# Fitting a helical minibinder to a mixed polar and nonpolar surface

A site that mixes exposed hydrocarbon with charged groups poses a chemical problem: covering the first can strip water from the second. Such a site lies on the putative ATP-dependent zinc protease domain-containing protein of Candidatus Woesearchaeota, the target of this 63-residue minibinder. All structures and outcomes here came from computation, not laboratory measurement.

Target sequence: MDKKIIVGATEFVTIKGAHHKSLVPARIDTGATRSSIHALLVKELDLGPMLRTRSVKNANGTAIRPIIKVKIELKDKLIETEFTVTDRSHMRYKVLIGRNVLSKGFMVDPSIDVVRNKK

Starting binder: QKELEKLKKIFAELFKEYEILQKYFEKNGGNDEDRKIFRKILDFIIILMLQLSKLEREERKKQ

In silico complex, binder last:
Amino acid sequence: MDKKIIVGATEFVTIKGAHHKSLVPARIDTGATRSSIHALLVKELDLGPMLRTRSVKNANGTAIRPIIKVKIELKDKLIETEFTVTDRSHMRYKVLIGRNVLSKGFMVDPSIDVVRNKK
Amino acid sequence: QKELEKLKKIFAELFKEYEILQKYFEKNGGNDEDRKIFRKILDFIIILMLQLSKLEREERKKQ
């Protein structure tokens, strides 16, 4: 039986750019198919280039968002996968980890809240 | 607002042109200098995206 890595409702994730990296708090969201990252963090870490765009729904209709490939480290596991670049300026977490990451050997225990408990 | 919808359309067209141009450079032996240029263009697009997002939120608050 394969042993999966346990993550909580939140986790600290390292976002790895070409020359810089940043350890940031992230929301773990099994309800999200794709992961997302705040636009300013993409700029600050010099991430990219853009692979393509995708249409997403918001409160004002359809919006176009860039898709980039991002290297992350979550619980000491290195993952390179696609992230949607969004405006999360008013969100508590600037990174959201969705099923495209979680399906790579993670199990979610929602009773664990690493970021909130560290406050 | 009708002006906001015009900006969204222009922004979508900008993304399409950027994507076409990027694919052209990647297929034609893109180098480190090309990659720096596309990263700078992405930075500019991010700034525009955030400005548009701000205008969308401001329009919603008038509801």

The binder's first helix set F15 and Y18 against target M50, while its second reached from target D46 to D87. Each variant was compared with its parent, the best design at that point. Residues below are the binder's unless assigned to the target.

## The target helix and neighbouring strands

When it came to Y to A at position 18, D to M at 43 and I to V at 46, predicted binding got worse. The original side chains had touched target M50, K43, and A39 with V42, respectively. The variant could not be placed reliably, so lost packing was only a possible explanation.

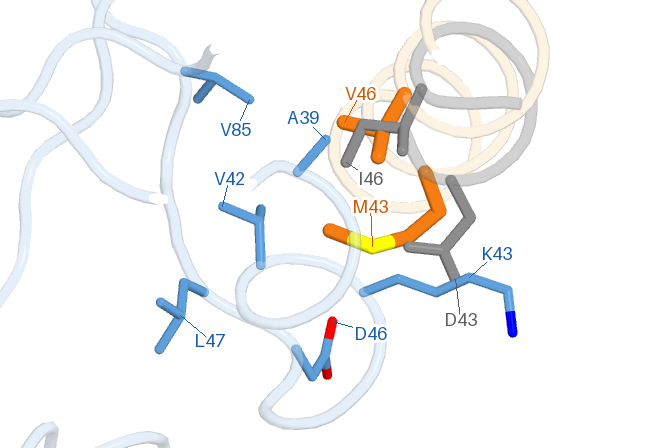
D to M at 43 and I to V at 46 near target A39, V42 and K43, with old side chains gray, new ones orange and target residues blue. Here and below, any dashes link polar atoms that lie close in one sampled model; the text goes by what most predictions agree on, which may be fewer bonds.

The expected effect on affinity of A to V at position 12, E to D at 19 and D to E at 43 was detrimental. Although E43 gained a salt bridge to target K43, the shorter D19 no longer reached target R52, and position 12 still only grazed target I64.

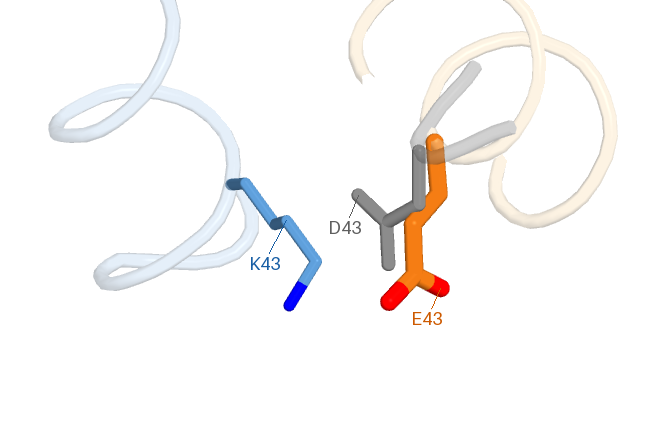
D to E at 43 beside target K43.

Consider K to Y at position 8, F to Y at 15, I to V at 47 and L to Y at 50. Modelled affinity fell sharply, and no dependable complex emerged. F15 had lain against target M50, T53, I64 and P66, and L50 against target A39, L40 and D87. These largely nonpolar patches may have accommodated tyrosine's hydroxyl poorly.

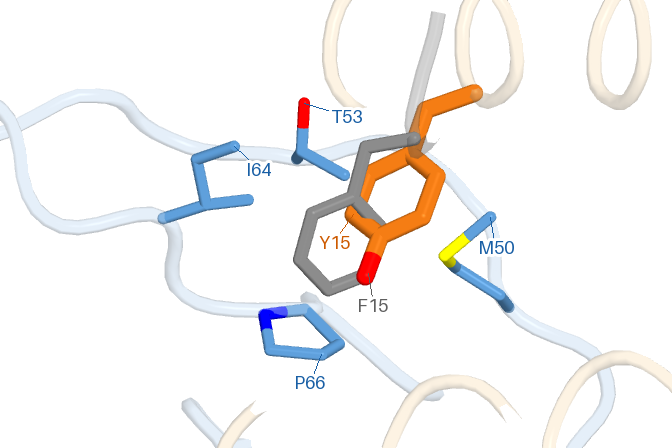
F to Y at 15 among target M50, T53, I64 and P66.

Against the parent, Y to M at position 18 with Q to I at 22 was predicted to leave binding about the same. Position 18 loosened its contact with target M50, while position 22 traded a hydrogen bond to that residue's backbone for packing against target M50 and L51. Gains and losses perhaps cancelled, and the parent was retained.

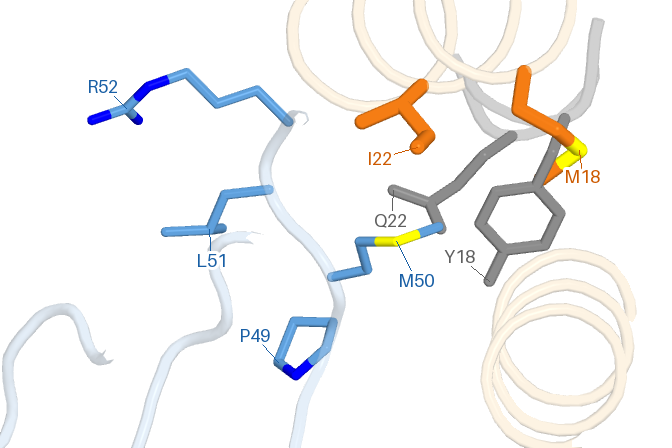
Y to M at 18 and Q to I at 22 near target M50 and L51.

## Around the target's loop aspartates

For R to K at position 39 with S to E at 53, the prediction was weaker binding. R39 had formed a salt bridge with target D46, and S53 a hydrogen bond with target D87. Either might have been disturbed, but the new geometry was too uncertain to tell.

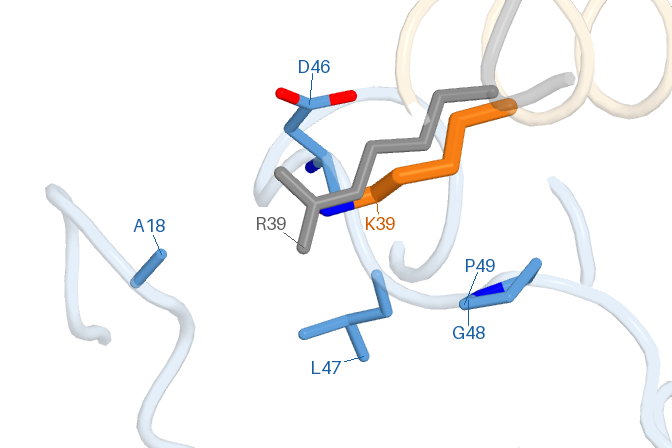
R to K at 39 near target D46 and L47.

With S to K at position 53, E to Q at 56 and R to F at 60, computed binding got much worse. S53 had engaged target D87 and R60 target N60, whereas E56 had no stable partner. Lysine might seem suited to a nearby aspartate, but no trustworthy arrangement emerged and the cause remained unresolved.

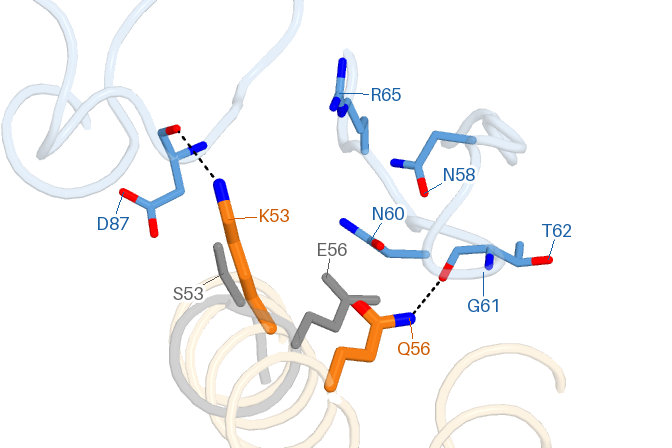
S to K at 53 and E to Q at 56 near target N60, R65 and D87.

The predicted effect of L to K at position 42 and I to V at 46 was beneficial. L42 had rested on target P49; lysine instead formed a salt bridge with target D46, hydrogen-bonded to the target L47 backbone and lay against target M50. Its hydrocarbon stem and charged tip plausibly suited this mixed loop. V46 kept contact with target A39 but lost target V42. Neither change was isolated, and both were carried forward.

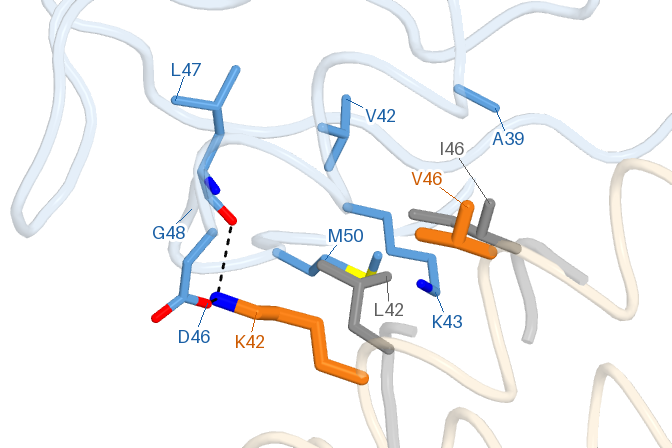
L to K at 42 and I to V at 46 near target A39, D46, L47 and M50.

## The rim and centre of the interface

Consider next K to G at position 16, E to T at 19 and E to K at 56. Relative to the new parent, predicted affinity was lowered. Contacts at these positions were marginal or absent before and after, and explained little. Glycine may have destabilized the first helix.

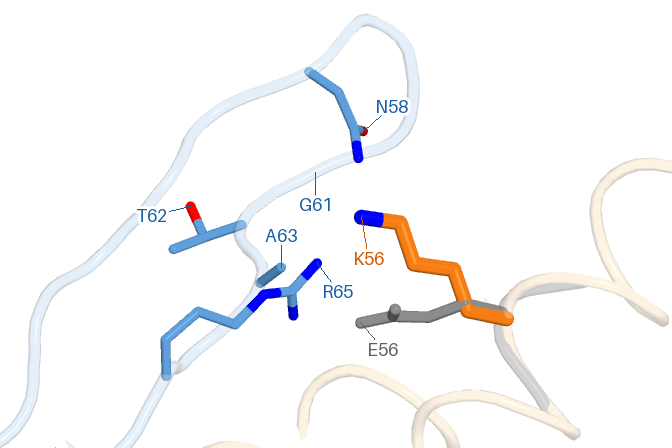
E to K at 56 near target N58, G61, T62 and A63.

Changing F to H at position 11 and F to Q at 15 was predicted to give a far poorer binder, with no settled placement. F11 had covered target T53, I64 and P66, and F15 target M50, R52 and T53. Polar replacements probably could not reproduce that broad hydrophobic cover.

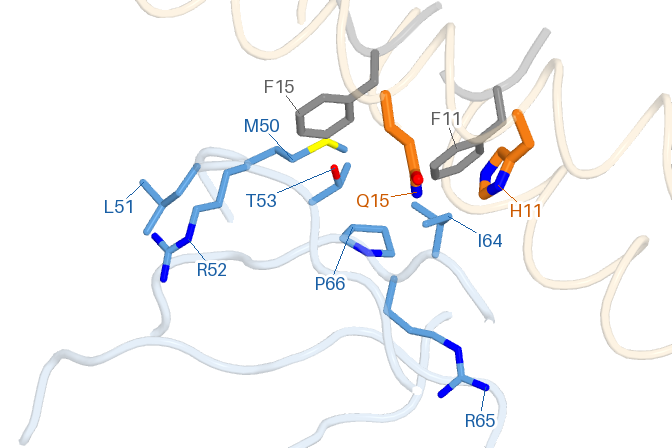
F to H at 11 and F to Q at 15 near target M50, T53, I64 and P66.

For Q to L at position 22 with K to Y at 42, the computed verdict was greatly weakened binding. Q22 had only brushed target P49 and M50, but K42 had paired with target D46, a salt bridge that neutral tyrosine cannot make. The new contacts could not be established.

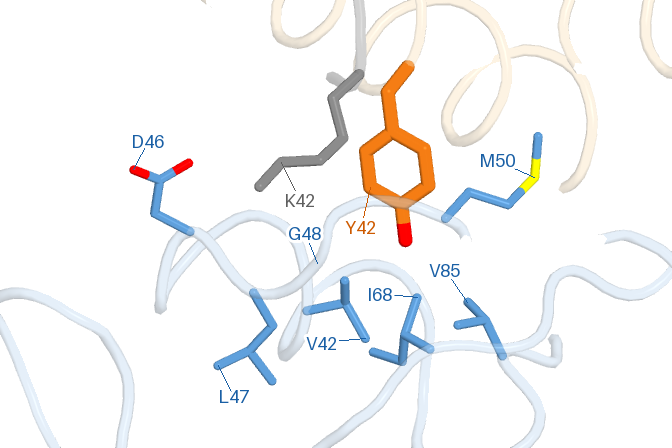
K to Y at 42 near target D46, L47 and M50.

When it came to V to A at position 46 and L to F at 50, predicted binding became much worse, leaving no credible complex. Both parent residues had met target A39. Alanine may have left a gap there, while the rigid ring may have crowded the target helix.

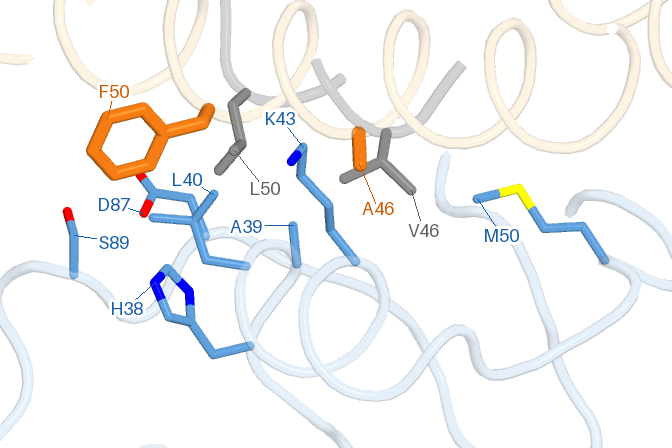
V to A at 46 and L to F at 50 near target A39, L40 and D87.

The modelled effect of V to D at position 46 and R to E at 57 was severely detrimental. No reliable structure resulted, but the parent suggested two liabilities: a carboxylate against nonpolar target A39, and repulsion in place of the salt bridge to target D87.

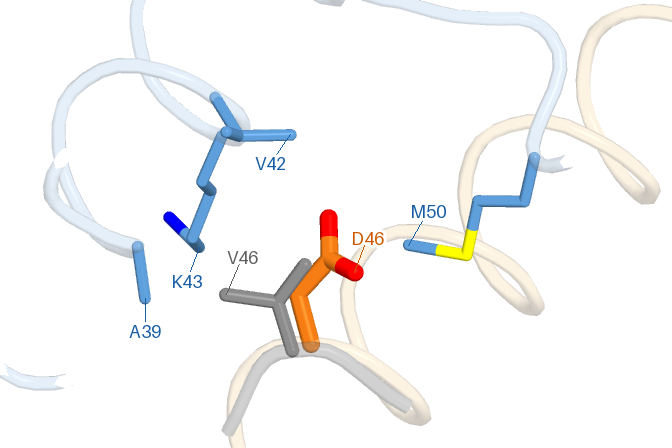
V to D at 46, laid onto the parent's pose, near target A39, V42 and K43.

Consider Q to L at position 22, M to F at 49 and R to A at 60. Expected affinity was raised, and this variant became the parent. F49 kept methionine's contacts with target R65, P66, V85, T86 and D87 and added target A39, suggesting that the ring filled the space better. L22 settled against target P49, while A60 largely withdrew from target N60. The credit could not be divided.

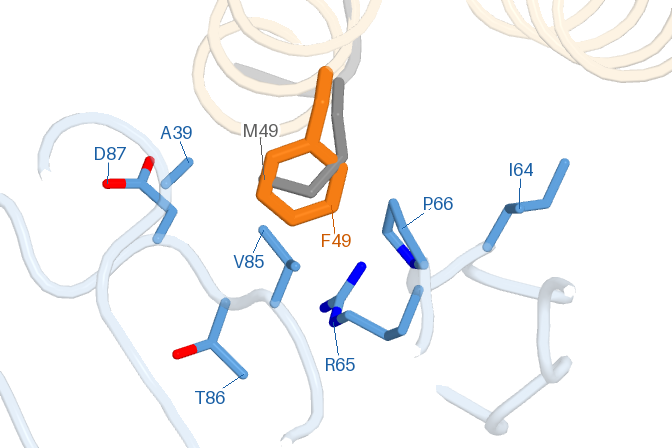
M to F at 49 among target A39, P66, V85 and D87.

## The target's asparagine loop and adjoining strand

Against this parent, L to V at position 4, F to Q at 11, D to E at 43 and E to M at 59 were predicted to leave a much poorer binder, without a well-defined interface. L4 and E59 had only skimmed target N60, and D43 had touched target K43. Removing F11 from target I64 and P66 was a plausible cause, echoing its earlier replacement.

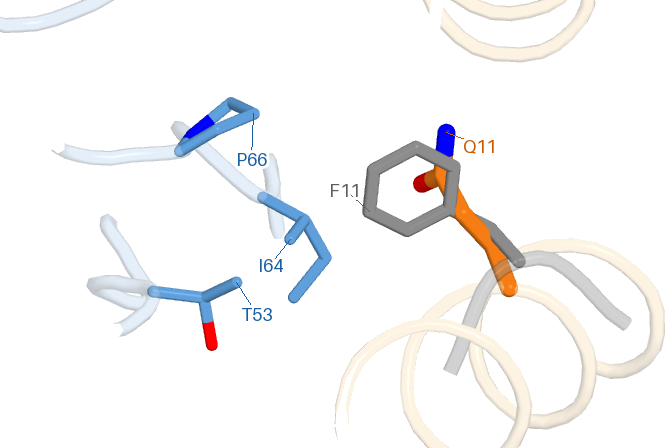
F to Q at 11 beside target T53, I64 and P66.

For I to R at position 37, R to K at 39, E to K at 56 and E to I at 59, the prediction was essentially unchanged binding, so the parent stayed. Positions 39 and 56 lost salt bridges to target D46 and R65, respectively, perhaps partly offset by a hydrogen bond from K56 to the target T62 backbone. R37 and I59 made no lasting contact.

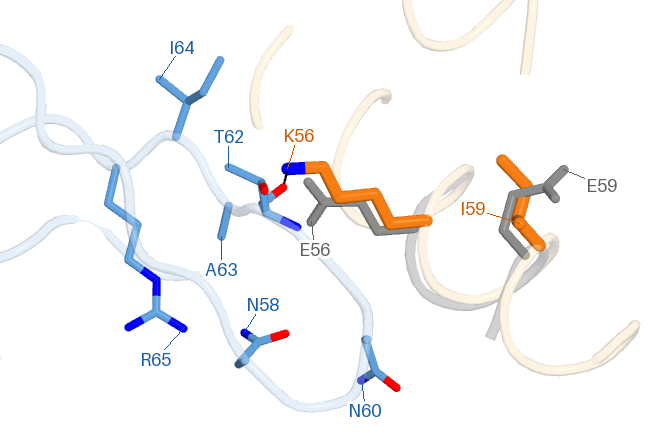
E to K at 56 and E to I at 59 near target N60, T62 and R65.

With L to Y at position 22, F to D at 44, S to E at 53 and E to M at 56, predicted binding got better, and all were kept. M56 gave up the salt bridge to target R65 and lay along target N60, G61, T62 and A63, an uncharged stretch that may suit a flexible, neutral side chain. Y22 remained on target P49, and D44 stayed clear of the target. E53 lost serine's hydrogen bond and brought like charge near target D87, so it may merely have been tolerated.

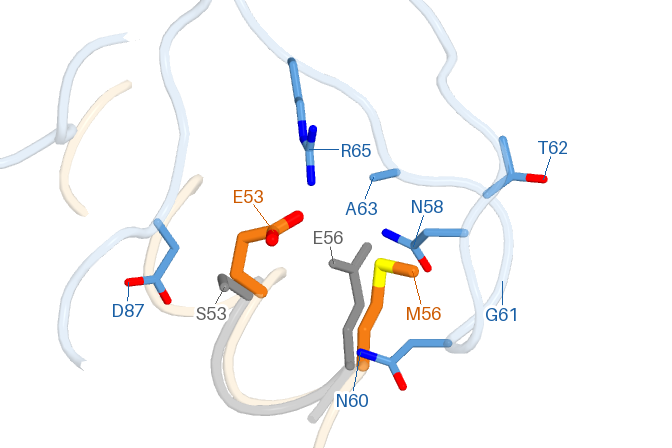
E to M at 56 and S to E at 53 near target N60, T62, A63 and D87.

## What the target favored

This last variant was the overall best, with a confidently modelled interface and far better predicted binding than the start.

Final binder: QKELEKLKKIFAELFKEYEILYKYFEKNGGNDEDRKIFRKIKDDIVILFLQLEKLMREEAKKQ

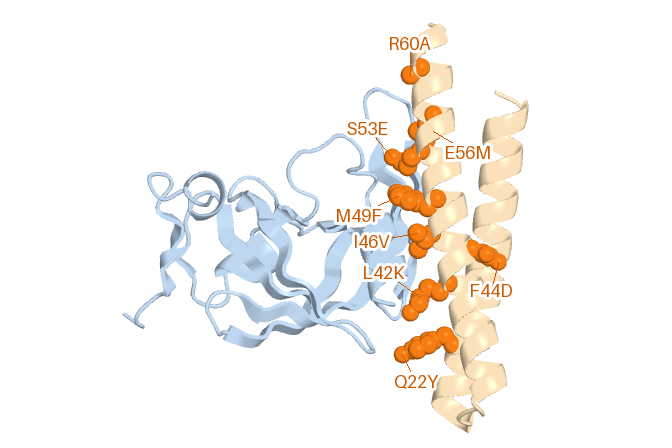
The whole final complex, with the target pale blue, the binder pale orange and side chains that differ from the start as orange spheres.

The predictions favored a hydrophobic centre: phenylalanines at 11 and 15 over the target surface around M50, T53 and P66, another at 49 by target V85, and aliphatic residues at 46 and 50 against target A39. Around it they favored positive charges, K42 facing target D46 and R57 facing target D87, along with Y18 on target M50, leucine or tyrosine at 22 on target P49, and methionine at 56 along the target N60 loop.

Because changes came in groups, these preferences remained inferences; V46, L22 and E53 each appeared in both improved and weakened variants. The predictions argued most strongly against combinations that put polar residues at 11 or 15, alanine or aspartate at 46, or an aromatic ring at 50, or that removed the positive charge at 42 or 57.